Researcher: The target is the DNA-binding transcriptional regulator Cro: MSQTSTFQSLVGYFGTQIKTAELLKVDQATVSGWVRGKHGMSPAVALRAQKLTGGAFTAAQLCPSVFTEPPLDEVASQ

The starting antibody Fv, numbered sequentially along each chain, is: VH: EVHLVESGGALVKPGGSLKLSCAASGFTFSRHSMSWVRQTPDKRLEWVATIEWYNGDTYYPDSVKGQFTISRDNAKNTLYLQMSSLKSEDTAMYYCSIYRNSSVSYWGQGTSVTVSS VL: DVLMTQTPLSLPVSLGDQASISCKSSQSLLYPNGNENLEWYLQKPGQSPKLLVYKVSNRASGVPDRFSGSGSGTDFTLKISRVEAEDLGTYYCFQKLGNKSAFGGGTKLEIK

Predicted structure:
């Protein structure tokens, strides 16, 4: 699934881009940038979204570069 | 390979306290969330605590909230469960596990806690 | 907390039978993004539980295709198409909703 699809779903969860920006304490241009794929969501905002949605959207879904766990196989992590 | 070894289980009187440990090896402990799960004598399984690796947040079911505290020491690759005000219904085998992708995977062998008057 | 109810508590079978185990949650497990964090575990005597199925219907690595999971919302089922002796033990469903988790009460699969 694309990151932009995830952010479109998040906007739908909150209702609109304006409401999403208000709740996540960012400006609307930032939300538009997520939806259009211009930039990713910061780790702090991803944690806020996780909390506000009660885990319906996780920080790992919203900011996978920071929150995805490494493989459990130490040899494969070379 | 992933290896988890629980210790510290004992016989305790009601109202007592106990701290369990789980020694971890074979994976990057500091980058994985961890859980405690218990199995009571009637074979029921109960999740009792999770600690997230990235922010240290902890979560508990209502049945043990305020009674149990999960913690970790990443320098020692060790997970802990502090239990207080123990009751007979806390009698169980206690397992540590890796909490990954909403799953409790890779379980240790467990350590036995008995609360008896 | 979400309550998970498993039925039956005991399921006697003959080898080669089909078996079906039900798990019901007190709240829908379906997230707005389509995810459902419902799993099935098997605990054989003397062993710790092992993951069989994750996200309702995905078999874990090494799990035979005679195991299949299905369901959505509040109602979930694990089916075993041809029970073998190695399948005997206690099956548990497990869910995560929000930041909390719960197991079902267990179903003992045993020989008639």
């Amino acid at each position: 699934m694309s990151q932009t699809s995830t952010f479109q779903s998040l906007v739908g969860y909150f209702g609109t881009q304006i409401k999403t920006a208000e709740l996540l304490k960012v400006d609307q241009a930032t939300v538009s940038g997520w939806v259009r794929g211009k930039h990713g969501m910061s780790p702090a905002v991803a944690l806020r979204a996780q909390k506000l949605t009660g885990g319906a959207f996780t920080a790992a879904q919203l900011c996978p570069s920071v929150f995805t766990e490494p493989p459990l196989d130490e040899v494969a992590s070379q | 390979e992933v290896h988890l070894v629980e210790s510290g289980g004992a016989l305790v009187k009601p109202g007592g306290s106990l701290k369990l440990s789980c020694a971890a090896s074979g994976f990057t402990f500091s980058r994985h969330s961890m859980s405690w799960v218990r199995q009571t004598p009637d074979k029921r399984l109960e999740w009792v605590a999770t600690i997230e690796w990235y922010n240290g947040d902890t979560y508990y079911p209502d049945s043990v909230k305020g009674q149990f505290t999960i913690s970790r020491d990443n320098a020692k690759n060790t997970l802990y469960l502090q239990m207080s005000s123990l009751k007979s219904e806390d009698t169980a085998m206690y397992y540590c596990s890796i909490y990954r992708n909403s799953s409790v995977s890779y379980w240790g062998q467990g350590t036995s806690v008995t609360v008896s008057s | 907390d979400v309550l998970m109810t498993q039925t039956p508590l005991s399921l006697p079978v003959s080898l080669g039978d089909q078996a079906s185990i039900s798990c019901k949650s007190s709240q829908s497990l379906l997230y707005p993004n389509g995810n459902e964090n419902l799993e099935w575990y098997l605990q054989k005597p003397g062993q710790s539980p092992k993951l069989l199925v994750y996200k309702v219907s995905n078999r874990a690595s090494g799990v035979p295709d005679r195991f299949s999971g299905s369901g959505s919302g509040t109602d979930f089922t694990l089916k075993i198409s041809r029970v073998e002796a190695e399948d005997l033990g206690t099956y548990y469903c497990f869910q995560k909703l929000g930041n909390k988790s719960a197991f079902g009460g267990g179903t003992k699969l045993e020989i008639k």

Modeller: All structures and binding effects here are model predictions, and experiments might show something different.

Researcher: The first round changes CDR-H1 of the heavy chain. What does H:F27G + H:S33H do?

Modeller: It is expected to hurt. H:Phe27 rests against Cro's Leu72, while H:Ser33 only grazes Cro's Glu69. The variant cannot be placed reliably, so either the lost ring or the bulkier histidine could be responsible. The starting design remains the incumbent.

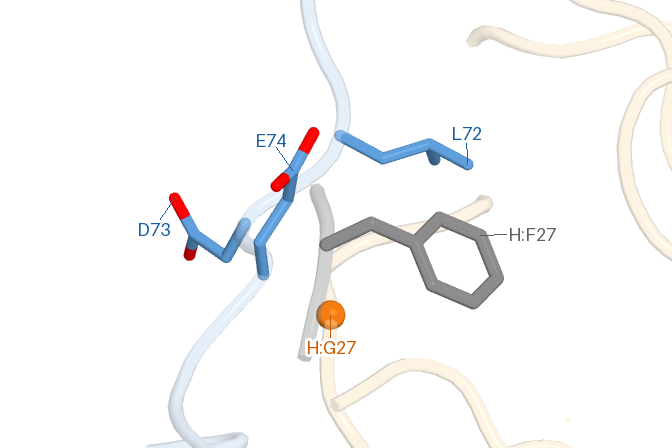
H:F27G near Cro's Leu72, Asp73 and Glu74, with the old side chain gray, the new one orange and target residues blue. In every panel, a dashed line is a polar contact in that particular model; the description keeps to bonds found in a majority of the models.

Researcher: What about H:F27L + L:Y31E, which also changes the light chain's CDR-L1?

Modeller: The pair is predicted to be tolerated, without gain, so the incumbent stays. Leucine still meets Leu72, suggesting that an aromatic ring is optional there. L:Tyr31 lies against Cro's Gly55 and Ala56; glutamate instead hydrogen-bonds to Cro's Gln61 as the binder repositions.

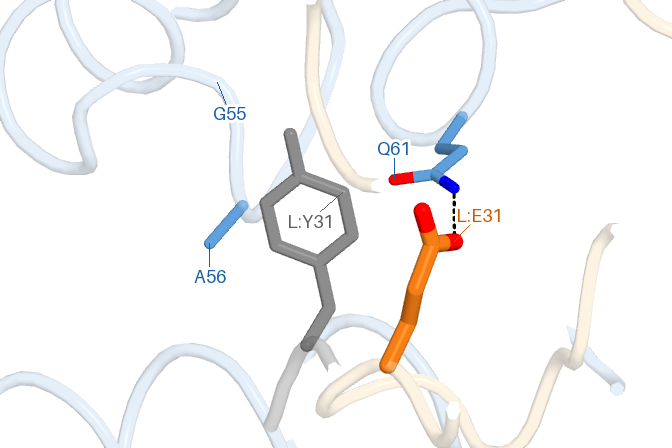
L:Y31E with Cro's Gly55, Ala56 and Gln61.

Researcher: How does H:I98L + L:N33H + L:N99F fare?

Modeller: It outperforms the incumbent in silico and replaces it. In CDR-H3, leucine keeps isoleucine's contact with Leu72. In CDR-L1, histidine reaches Cro's Met1 and Thr6, where asparagine only brushed another patch. In CDR-L3, phenylalanine settles against Cro's helical Gln50, whereas asparagine had no lasting partner. Extra buried surface may help, but the binder also moves and the three effects are entangled.

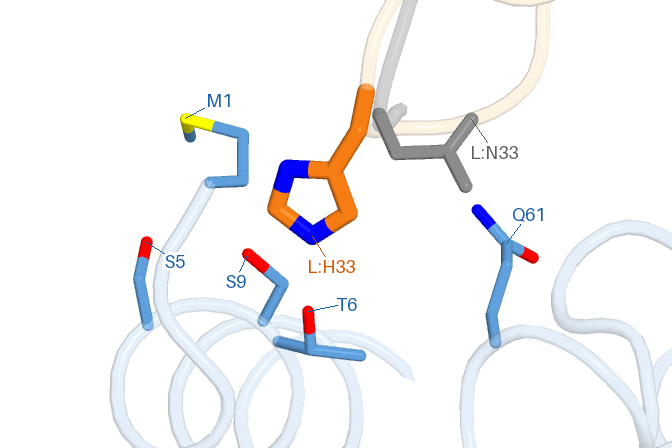
L:N33H with Cro's Met1, Ser5, Thr6, Ser9 and Gln61, the old binder overlaid on the new pose.

Researcher: And H:E52F + H:V104K?

Modeller: The modelled interaction gets much stronger, and both mutations carry forward. In CDR-H2, H:Glu52 places a charge against Cro's hydrophobic Leu47. Phenylalanine covers Leu47, Gln50 and Ala59 in an adjusted pose, plausibly a better chemical match. Position 104 in CDR-H3 makes no sustained target contact with either side chain, though its contribution cannot be excluded.

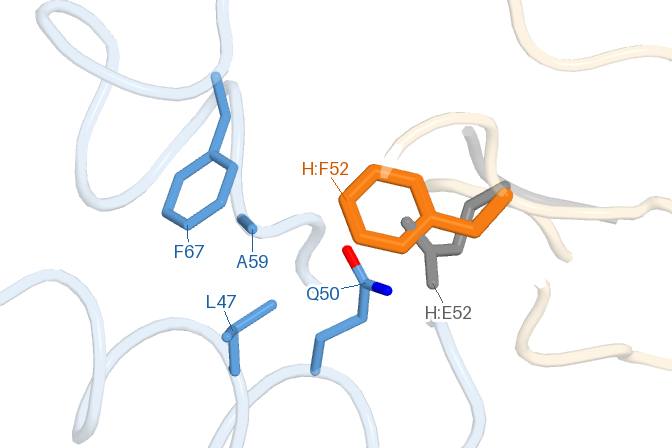
H:E52F with Cro's Leu47, Gln50, Ala59 and Phe67, the old binder overlaid on the new pose.

Researcher: What happens with H:Y99Q + L:L97N, in the two CDR3 loops?

Modeller: The predicted effect is neutral, and neither is kept. Glutamine gives up tyrosine's marginal contact with Cro's Thr58, and asparagine merely skims the Ala56 that leucine leans on. New hydrogen bonds from H:His32 and H:Ser33 to Glu69 may offset those losses.

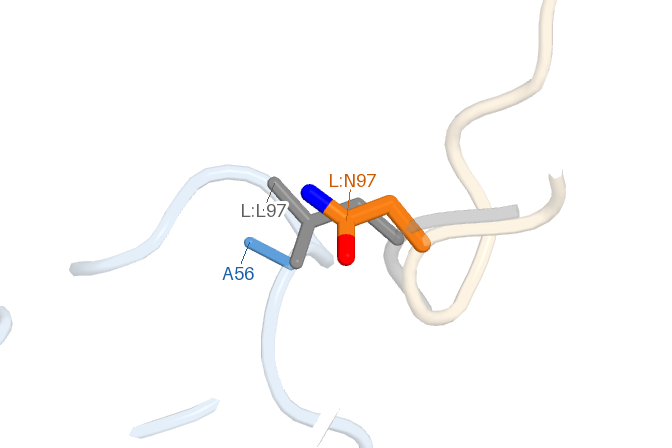
L:L97N beside Cro's Ala56.

Researcher: What does H:H32L do in CDR-H1?

Modeller: It is predicted to be very damaging and is dropped. Histidine nestles against Cro's loop residues Pro70 and Leu72, while leucine touches Glu69 instead. H:Phe27 also loses Leu72, and H:Trp53 loses its hydrogen bond to the backbone of Cro's Phe67. H:Arg100 gains a salt bridge to Glu69, but the flat, polar imidazole apparently matters more for seating this loop.

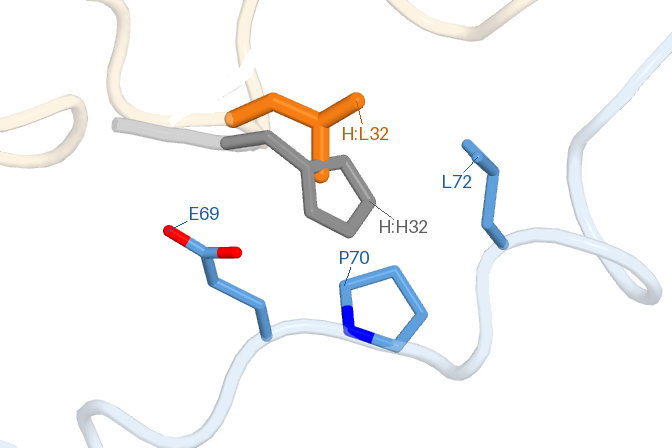
H:H32L with Cro's Glu69, Pro70 and Leu72.

Researcher: And H:Y59R, in CDR-H2?

Modeller: That is expected to hurt badly, leaving the incumbent in place. Tyrosine hydrogen-bonds to Gln50 and lies across Cro's Gly54 and Gly55. With arginine, no dependable complex emerges. Glycines expose backbone that a flat ring can cover, and a flexible, charged side chain is probably a poor substitute.

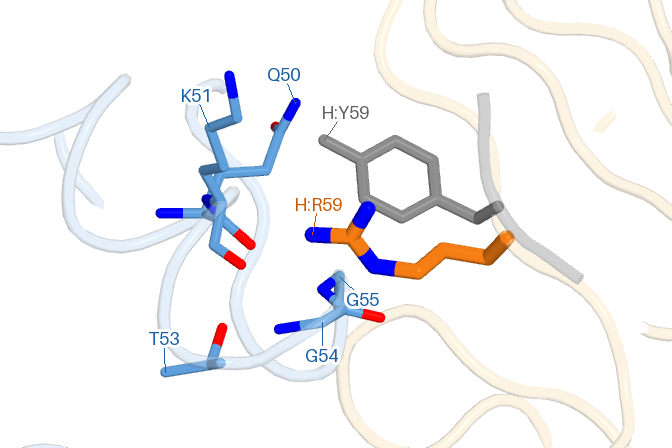
H:Y59R, overlaid on the earlier pose, with Cro's Gln50, Lys51, Thr53, Gly54 and Gly55.

Researcher: How about H:Y59I + H:R100K?

Modeller: This pair underperforms severely in silico and is discarded. Again the binding arrangement is uncertain. Isoleucine lacks tyrosine's ring and hydroxyl, while lysine keeps the charge of the CDR-H3 arginine that touches Leu72. The previous round makes tyrosine's loss the likelier cause, although lysine is untested alone.

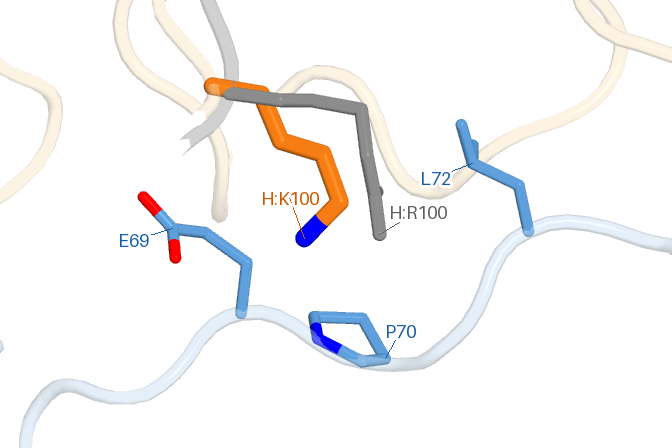
H:R100K, overlaid on the earlier pose, with Cro's Glu69, Pro70 and Leu72.

Researcher: What about H:R100L by itself?

Modeller: It is predicted to be advantageous and becomes the incumbent. Arginine contacts Leu72, yet leucine has no persistent target partner. Meanwhile H:His32 gains hydrogen bonds to Glu69 and the Pro70 backbone, and H:Ser33 bonds to Glu69. The benefit seems indirect: removing the long arginine may let Cro's loop settle against CDR-H1.

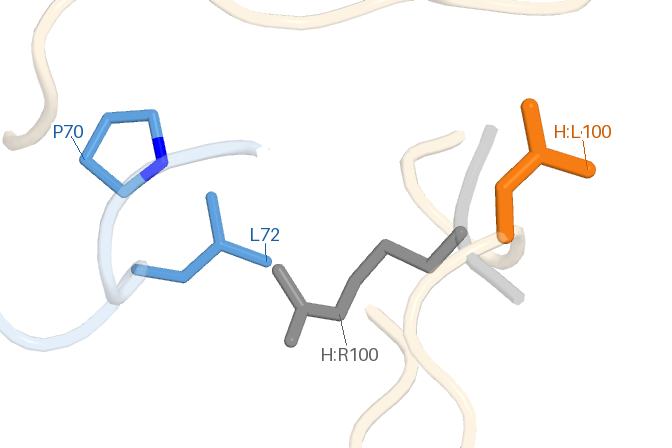
H:R100L near Cro's Pro70 and Leu72.

Researcher: What comes of H:W53R, in CDR-H2?

Modeller: The modelled interaction gets far weaker, so tryptophan stays. It lies against Phe67 and Glu69 and hydrogen-bonds to the Phe67 backbone. Arginine keeps that bond and forms a salt bridge with Glu69, but the binder moves and H:His32 loses its bonds to Glu69 and Pro70. Charge pairing seems unable to replace the broad indole surface.

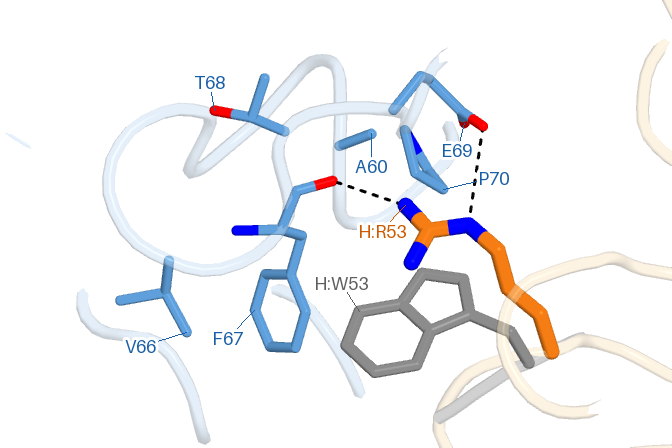
H:W53R with Cro's Ala60, Val66, Phe67, Thr68, Glu69 and Pro70.

Researcher: And L:F99I, in CDR-L3?

Modeller: The predicted effect is negative, and the incumbent holds. Phenylalanine now spans Gln50, Gly55 and Thr58, with a backbone hydrogen bond to Gly55. Isoleucine preserves all of this except the Thr58 contact, and L:Glu36 loses its packing with Met1. Hydrophobicity alone seems insufficient without the ring's reach.

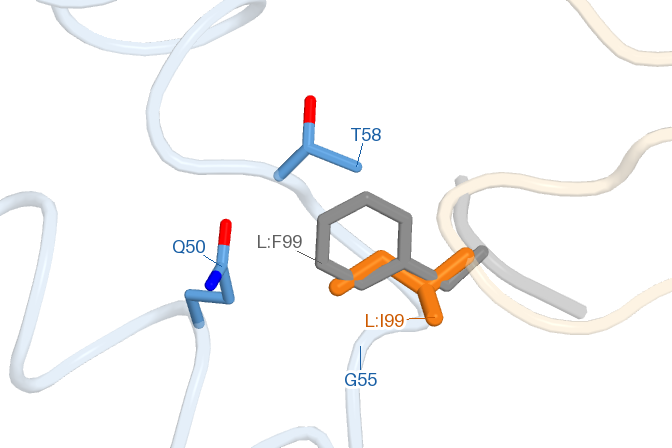
L:F99I with Cro's Gln50, Gly55 and Thr58.

Researcher: How does L:H33N + L:F99N do?

Modeller: It is expected to hurt considerably and is set aside. L:Asn33 contacts Met1, which histidine only grazes. L:Asn99 keeps the backbone bond and adds a hydrogen bond to Gln50, but gives up the ring's packing, while H:Tyr59 slips off Gly55. That lost coverage may outweigh the polar gain.

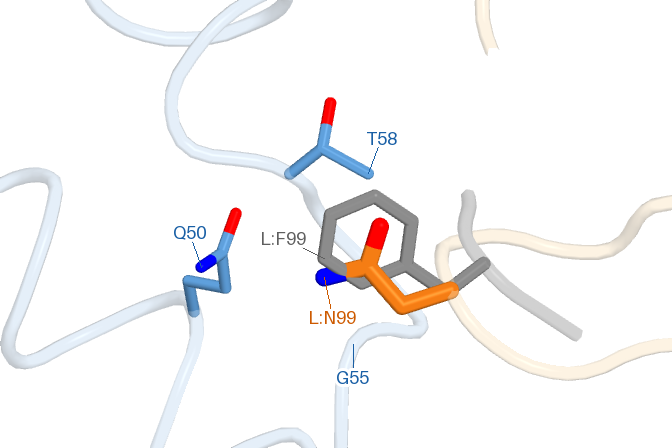
L:F99N with Cro's Gln50, Gly55 and Thr58.

Researcher: What about L:H33T + L:N37Q, both in CDR-L1?

Modeller: They are predicted to be tolerated but bring no improvement, so neither is adopted. Threonine loses histidine's faint contacts with Cro's Met1 and Ser9, and position 37 has no regular partner before or after. Both sites look peripheral.

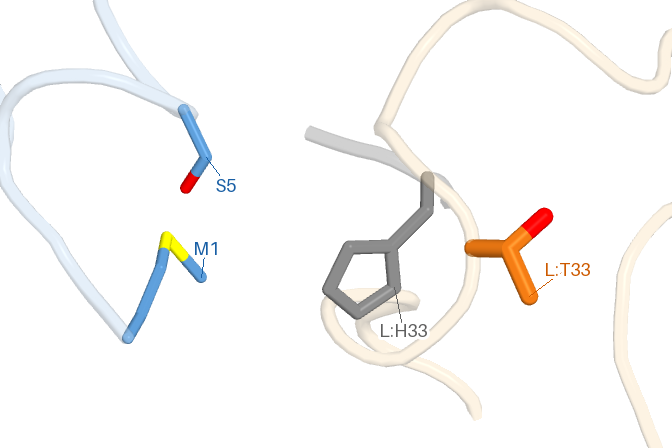
L:H33T near Cro's Met1 and Ser5.

Researcher: And L:H33N alone?

Modeller: The modelled interaction is essentially unchanged, and histidine stays. Asparagine just brushes Cro's Ser5 and Thr6, trading one weak set of contacts for another. This points to L:F99N as the main cause of the large drop when the two are combined.

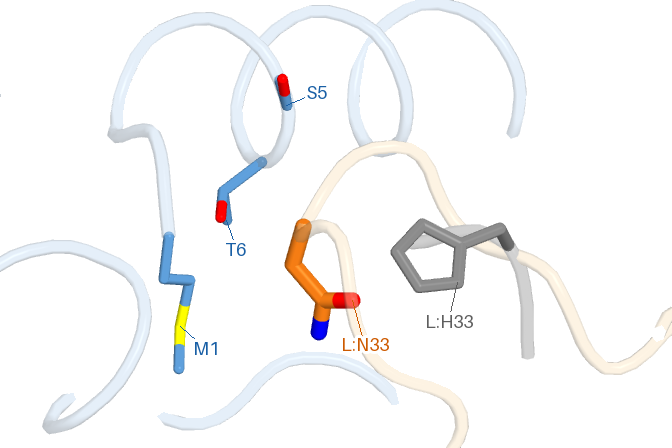
L:H33N with Cro's Met1, Ser5 and Thr6, the old binder overlaid on the new pose.

Researcher: What does H:S33D + L:H33S + L:F99G do?

Modeller: It is predicted to be highly damaging and is rejected. No trustworthy pose shows the new contacts. Aspartate would put a negative charge beside Glu69, which H:Ser33 hydrogen-bonds to, and glycine removes the ring at L:99. Either could explain the result; L:H33S is less suspect, given that site's tolerance.

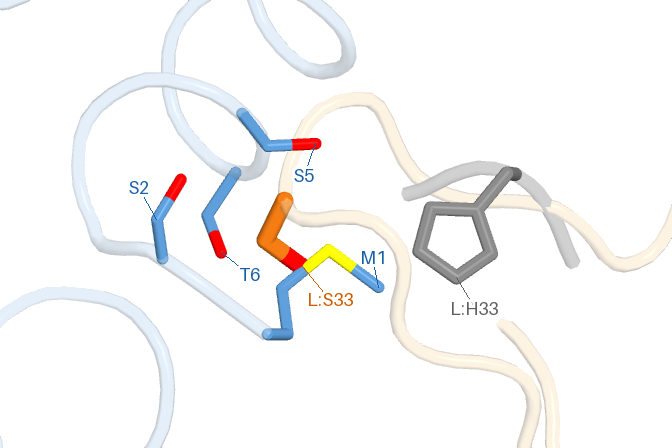
L:H33S, overlaid on the earlier pose, with Cro's Met1, Ser2, Ser5 and Thr6.

Researcher: Which design is best overall?

Modeller: The one carrying H:E52F + H:I98L + H:R100L + H:V104K + L:N33H + L:N99F. It far outperforms the start in silico, with a confidently modelled interface: VH: EVHLVESGGALVKPGGSLKLSCAASGFTFSRHSMSWVRQTPDKRLEWVATIFWYNGDTYYPDSVKGQFTISRDNAKNTLYLQMSSLKSEDTAMYYCSLYLNSSKSYWGQGTSVTVSS VL: DVLMTQTPLSLPVSLGDQASISCKSSQSLLYPHGNENLEWYLQKPGQSPKLLVYKVSNRASGVPDRFSGSGSGTDFTLKISRVEAEDLGTYYCFQKLGFKSAFGGGTKLEIK

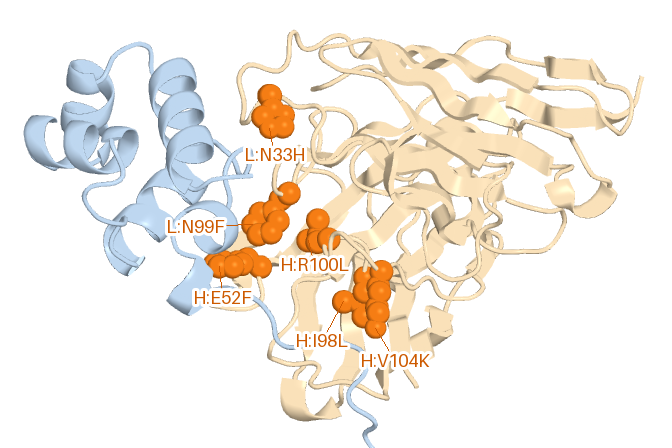
The final complex, with Cro pale blue, the binder pale orange and side chains that differ from the start as orange spheres.

Researcher: So what does Cro want from a binder?

Modeller: The predictions favor aromatic coverage of its Leu47, Gln50, Gly54, Gly55, Thr58 and Phe67, supplied by H:Phe52, H:Trp53, H:Tyr54, H:Tyr59 and L:Phe99. Single substitutions support H:Trp53, H:Tyr59 and L:Phe99 most directly.

Along Cro's Glu69 to Leu72, they favor H:His32 and a small, neutral hydrogen-bonding residue such as H:Ser33. Hydrophobic side chains at H:27, H:98 and H:106 surround Leu72, and leucine is preferred to arginine at H:100. L:33 appears flexible in what it accepts.

Avoid crowding or placing negative charge beside Glu69, and avoid trading well-seated rings for smaller or charged side chains, even when the exchange offers a new hydrogen bond or salt bridge.